# Substitutions in a helical minibinder against a bacterial SRPBCC domain-containing protein

Target sequence: MTDNALPVVSLNRMEVQAEYTIAAPPDRVWRALTEETQAWWGAPYKCCDDTVEISLELRGGGAMLEKGADGTHVVWGIISGFTPGSYLELEGSCGMAWPSFGNWSYMLSDNGNGGTILKFRHSALGLFKPEQQQNYGRGWDDLLGERLRNWCENGTRLGLGHEPEWARQQA

Starting binder, 74 residues: GDFMERLEKIKEMLWDAAEAVLKLYIAVDAEREGVSDEDERYEELKELARELRELLRNLMRAIRDVNKIEWELG

The two are predicted to dock like this:
């Protein structure tokens, strides 16, 4: 085995399964997910140093795309299917380093009181350290459970251009 | 229920297959990088790597499909 062999302690699978309650109707959450991505998606969940756009083209084969100020394009994933207002699935790296193969899905349903139940899954195959699986779950809780929720409920923008306090302290 | 348990066992088998194929893909791709791009073997390894990537994508799609069925049953 060469020096470039996989680390002995590497994990190859990552799974996140989560559910979030958002105090906004499903059509509001759908618009945020599909038309307003950069209002709630931002640092540190990005690949470019100087990101100027995070967007999603809502069509079969449309990209979730990140653009850097230098013209770099990063395809996070391709839409593999959706049902307007209720279901969106993507496949791709989701910003993970190569090699990575995965998919993530959002499912929205009415919670009966004017709000939304968002079910979420992300399955990925790659080269992961044990702590990365926990970190991905925390990242999705932050992105969906806090940032998306706050955008939908309050209009608070915690996406592109926002730097969380803990990230500044580490810099 | 019982169907949910059987689906979880199926999903685990799919994950095991996906991890095994990933390890093979990485080995093939590493060998390709060690061969001159003028060598006939380079193109053979490149094509094999492409086929393994497609197999990996299909296995991950199968796992996604099991997850969707679980949402219907849960």
């Amino acid at each position: 085995m060469t020096d470039n062999a996989l680390p002995v302690v590497s994990l190859n699978r990552m799974e996140v399964q989560a559910e979030y309650t958002i105090a906004a109707p499903p059509d509001r959450v759908w618009r945020a997910l599909t038309e307003e991505t950069q209002a709630w998606w931002g640092a540190p969940y990005k690949c470019c140093d100087d990101t100027v756009e995070i967007s999603l083209e809502l069509r079969g084969g449309g990209a979730m795309l990140e653009k850097g100020a230098d013209g770099t394009h990063v395809v996070w994933g391709i839409i593999s299917g959706f049902t307007p207002g209720s279901y969106l699935e993507l496949e791709g790296s989701c910003g993970m380093a190569w090699p990575s193969f995965g998919n993530w899905s959002y499912m929205l349903s009415d919670n009966g009181n004017g709000g939304t139940i968002l079910k979420f899954r992300h399955s990925a195959l790659g080269l992961f350290k044990p702590e990365q699986q926990q970190n991905y779950g925390r990242g999705w809780d932050d992105l969906l459970g806090e940032r998306l929720r706050n955008w939908c409920e309050n209009g608070t923008r915690l996406g592109l251009g926002h730097e969380p306090e803990w990230a500044r302290q580490q810099a | 229920g019982d169907f949910m348990e059987r689906l979880e066992k199926i999903k685990e088998m799919l994950w095991d297959a996906a991890e095994a194929v990933l390890k093979l893909y990485i080995a093939v791709d590493a060998e390709r990088e060690g061969v001159s791009d003028e060598d006939e073997r380079y193109e053979e390894l490149k094509e094999l790597a492409r086929e393994l990537r497609e197999l990996l994508r299909n296995l991950m799609r199968a796992i996604r499909d099991v997850n969707k069925i679980e949402w219907e049953l849960g």

The site lies mainly on the target's β-strands. Binder helix 1 runs from target R13 and E15 past L125 and F101 to the loop bearing W98 and P99. Helix 2 crosses from target F101 toward E89, Y87 and R121.

All structures and binding outcomes here are computed predictions, with no experimental measurement behind them. Each round makes substitutions in the baseline, the best binder so far.

## The flanks of the site

Round 1 makes E19->A and A30->L. Benchmarked against the baseline, the variant ranks lower for predicted binding. Binder E19 packs against target R13 and L125 and forms a salt bridge with R13, whereas alanine only grazes target L11 and L125. Position 30 makes no stable contact either way, so the lost charge pair is the likelier cause.

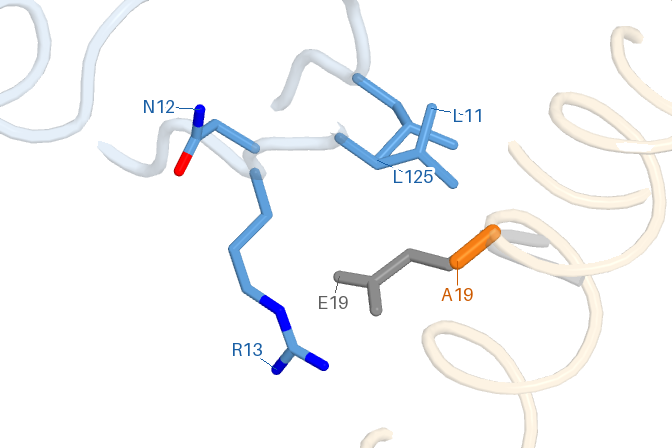
E19->A near target R13 and L125, with the old side chain gray, the new one orange and target residues blue. Here and below, any dashes link polar atoms that lie close in one sampled model; the text counts only contacts that most of the models share.

Round 2 makes K68->V and W71->D. The variant's affinity probably sinks far below the baseline, and no reliable bound arrangement emerges. Binder K68 rests on target Y87, while W71 spreads across Y87, S105, M107, K119, F120 and R121. A small, charged aspartate is unlikely to replace that broad ring, though valine may share the blame.

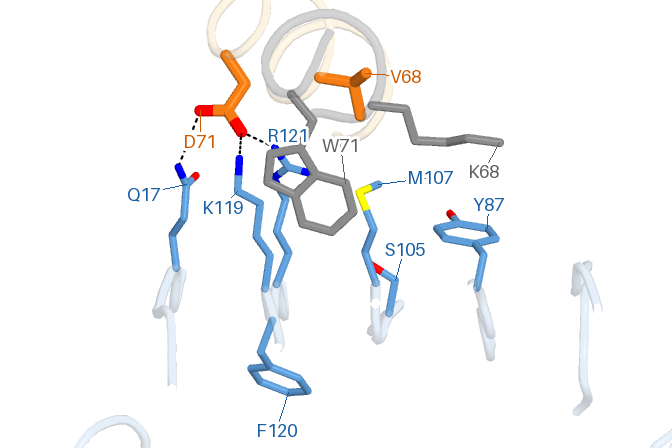
W71->D and K68->V near target Y87, M107 and R121.

Round 3 makes K68->H, and the predicted strength of binding shrinks. Histidine keeps lysine's packing on target Y87 and adds a hydrogen bond to it. However, binder R64 loses its hydrogen bond to target S80, and binder E70 its salt bridge to target R121. These losses may outweigh the local gain in this setting.

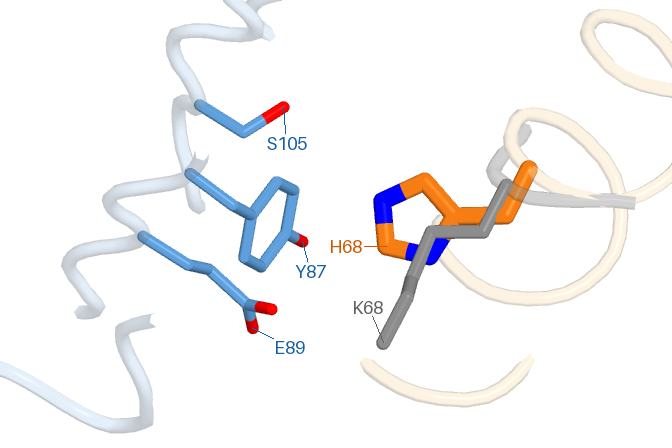
K68->H near target Y87, E89 and S105.

Round 4 makes R61->A and R64->L. The variant ranks about equally with the baseline for predicted binding and is not adopted. The arginines' salt bridges to target E91 and E89 disappear, but binder L64 still packs on target E89 and N103. These charge pairs seem dispensable, perhaps because water competes for them.

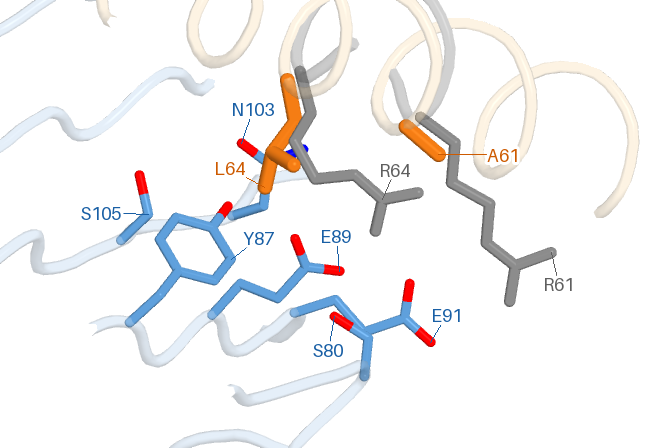
R61->A and R64->L near target E89, E91 and N103.

## The binder loop and helix 1

Round 5 makes D39->S. Affinity probably stays level with the baseline, which is retained. Neither side chain at this binder loop position engages the target steadily. The hydrogen bond from binder Y25 to target W98 also vanishes, suggesting that it matters little.

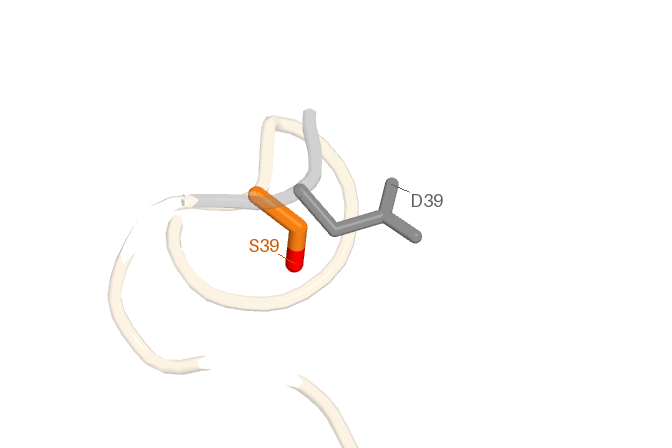
D39->S, with no target residue close enough to draw.

Round 6 makes K11->R and W15->E. Modelled binding weakens sharply, and the binder cannot be placed with confidence. Arginine preserves the charge that pairs binder K11 with target E15. The harsher change is probably glutamate, which removes a ring lying across target R13, E15 and S123 to L125 and puts negative charge beside target E15.

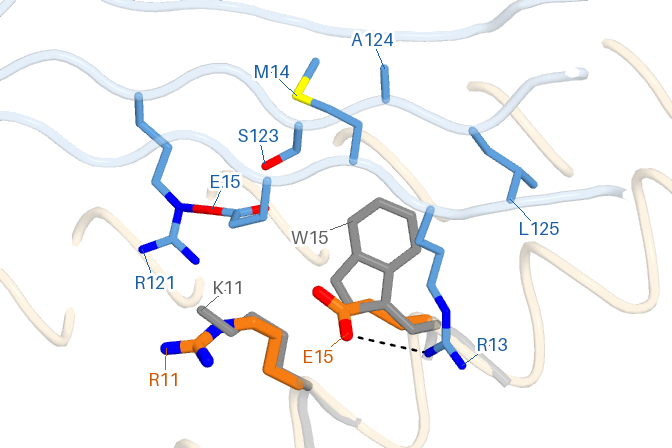
W15->E and K11->R near target R13, E15 and L125.

Round 7 makes Y25->K. Against the baseline, the variant ranks far lower for predicted binding, with no dependable placement. Binder Y25 packs against target W98 and F101 and hydrogen-bonds to W98. A flexible, charged lysine presumably suits this aromatic patch poorly.

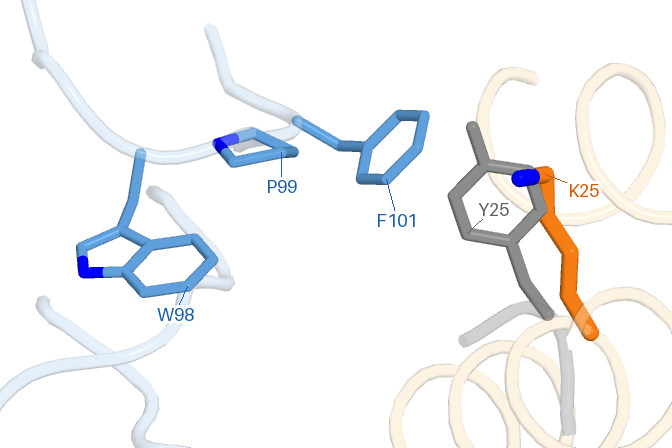
Y25->K near target W98, P99 and F101.

Round 8 makes K11->R, D16->W, E19->W and K68->Y. Affinity probably falls far below the baseline, and the modelled complex is again uncertain. Binder D16 and E19 both form salt bridges with target R13, which bulky, neutral tryptophans cannot do. That is a plausible cause, but the substitutions are not separated.

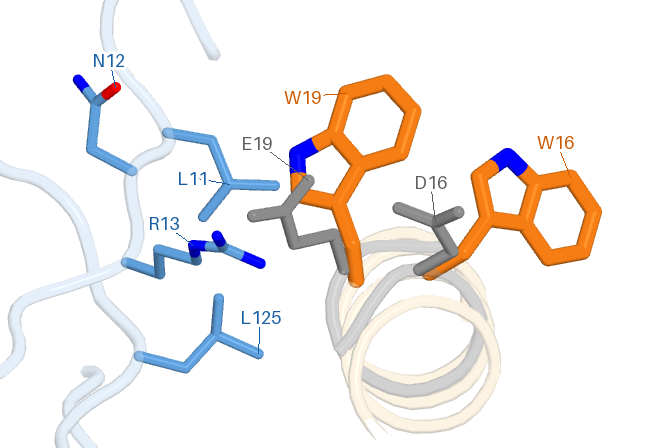
E19->W and D16->W near target L11, R13 and L125.

## Helix 2 and the central strands

Round 9 makes L56->I. The predicted strength of binding grows, and the variant becomes the baseline. Leucine touches target F101, while isoleucine reaches L125 as well. Its branching may fit this hydrophobic patch better, even though binder M60 loses contact with F101.

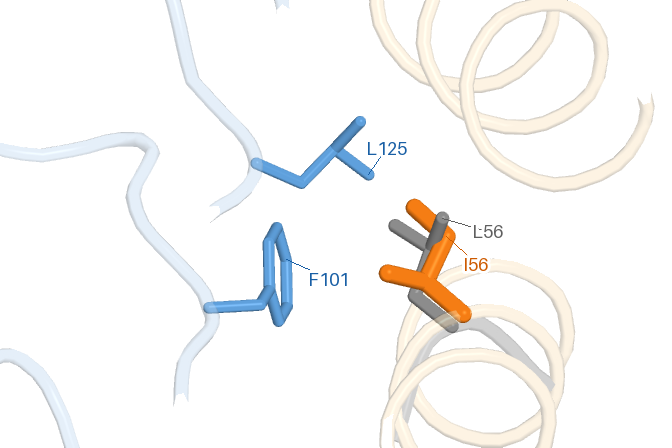
L56->I near target F101 and L125.

Round 10 makes E12->D, A18->V, R64->S and K68->R. The variant ranks far below the baseline for predicted binding. Binder D12 keeps the salt bridge to target R13, and V18 still packs on target L125. Serine hydrogen-bonds to target S80 and E89 but gives up arginine's packing and salt bridges, while binder R68 only brushes target F82 and Y87. The whole binder shifts, obscuring individual effects.

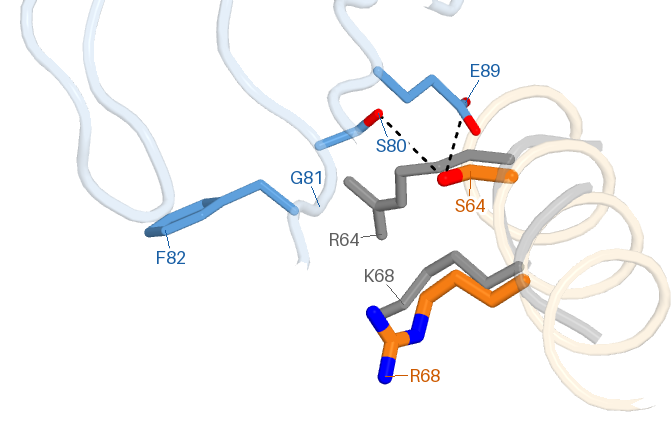
R64->S and K68->R near target S80, F82 and E89, with the old binder laid onto the new pose.

Round 11 makes R64->P and K68->R. Affinity probably drops below the baseline. Proline still packs on target E89 and N103 but loses the polar contacts, while binder R68 gains a hydrogen bond to target Y87 and a salt bridge to E89. Given the tolerated leucine at 64, helix strain from proline is a likelier explanation than lost charge, although R68 may contribute.

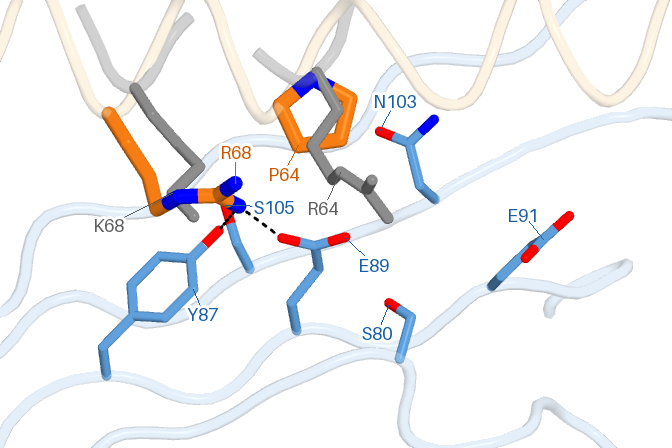
R64->P and K68->R near target Y87, E89 and N103.

Round 12 makes I56->L and R57->P, and the computed strength of binding declines. Position 56 still touches target F101 and L125, and position 57 still touches F101, so the contacts do not explain the result. Undoing round 9 and placing proline within a helix could each cost something.

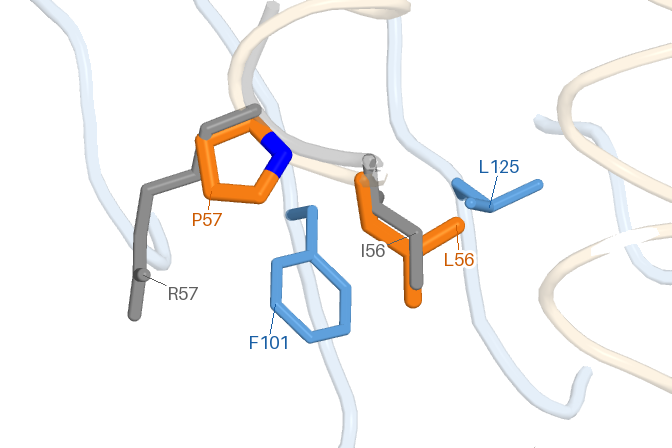
I56->L and R57->P near target F101 and L125.

Round 13 makes R64->Q. The variant ranks about level for predicted binding, and the baseline stands. Glutamine keeps the packing on target E89 and N103 and trades arginine's polar contacts for hydrogen bonds to target S105 and the W104 backbone. Positive charge again appears optional here.

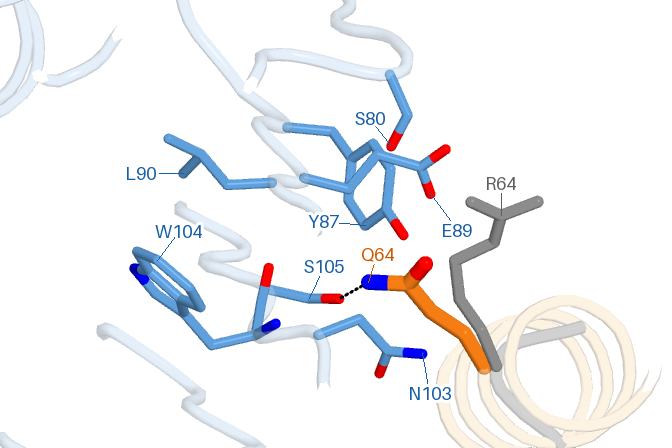
R64->Q near target E89, N103, W104 and S105.

## Around target E15 and R121

Round 14 makes W15->Y and R53->A. Affinity probably rises above the baseline, and both substitutions carry forward. Tyrosine gives up packing on target S123 to L125, keeps the contacts with R13 and E15, and adds a hydrogen bond to the M14 backbone. Alanine leaves target W98 but stays on F101, and binder Y25 regains its hydrogen bond to W98. Either substitution could account for the gain.

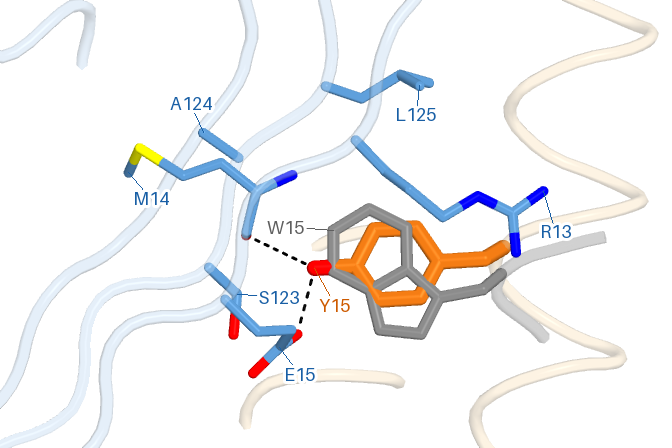
W15->Y near target R13, M14 and E15.

Round 15 makes D16->E, A62->G, N67->M and K68->H. Predicted binding strengthens, and this variant becomes the baseline. Methionine replaces asparagine's hydrogen bonds to target R121 and S123 with packing across E15, Q17 and R121. Histidine stays on target Y87 and trades a salt bridge with E89 for packing and a hydrogen bond at S105. Binder E16 loses the salt bridge to target R13, and position 62 remains out of contact. Since K68->H alone fared worse, it may depend on its surroundings or simply be carried by the other changes.

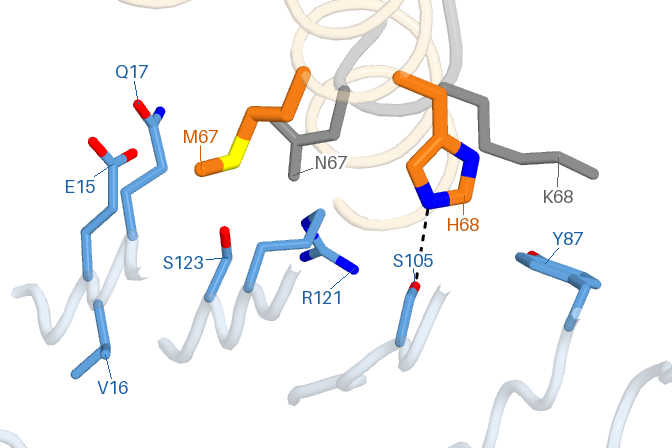
N67->M and K68->H near target E15, Q17, Y87, S105 and R121.

Round 16 makes K23->R, Y25->L, V35->L and M67->R. Benchmarked against the baseline, the variant ranks far lower for predicted binding. Binder R23 loses lysine's contact with target L11, L25 packs on target W98 and F101 without the hydrogen bond, and loop position 35 stays clear. Binder R67 pairs with target E15 but sits close to the positive target R121. That repulsion and the missing ring at 25 are both plausible causes.

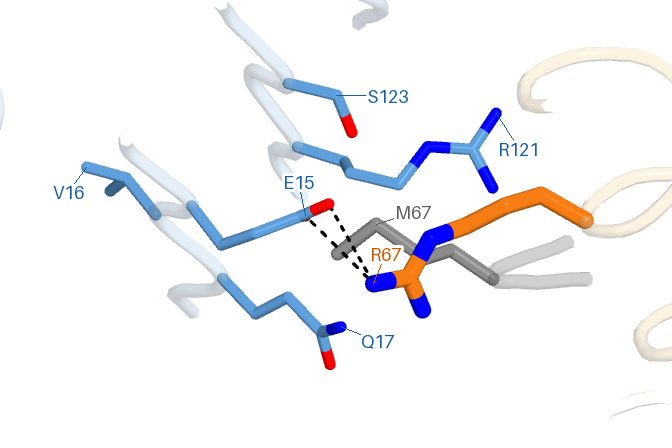
M67->R near target E15, Q17 and R121.

## The resulting interface

The best design comes from round 15: GDFMERLEKIKEMLYEAAEAVLKLYIAVDAEREGVSDEDERYEELKELARELAELIRNLMRGIRDVMHIEWELG

It carries W15->Y, D16->E, R53->A, L56->I, A62->G, N67->M and K68->H. Its predicted binding is far better than that of the start, and its interface is modelled with confidence.

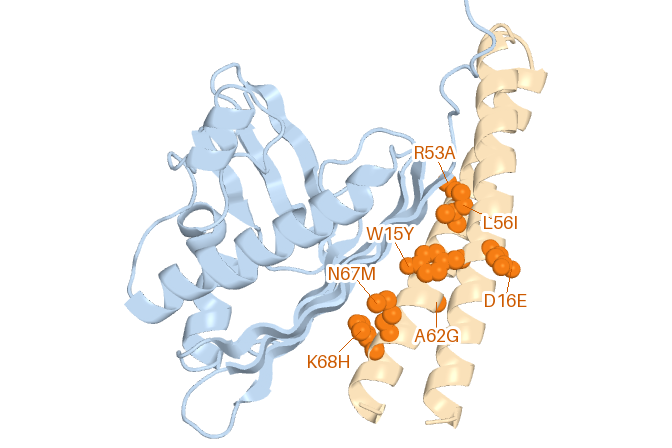
The final complex, with the target pale blue, the binder pale orange and side chains that differ from the start as orange spheres.

The predictions favor a hydrophobic center, with binder L22, I56 and M60 covering the patch around target F101 and L125. Around it they favor aromatic side chains: binder Y25 against target W98 and F101, Y15 against target R13 and E15, and W71 across target M107 and K119 to R121. They also favor keeping acidic binder E19 beside target R13, and the best design has neutral methionine at 67 along target R121. Only the preferences at 25 and 56 rest on isolated substitutions.

Binder position 64 tolerates arginine, leucine or glutamine, all of which pack on target E89 and N103. The predictions argue against charged replacements for the aromatic residues and, more tentatively, against tryptophans at 16 and 19, arginine at 67 and proline within helix 2.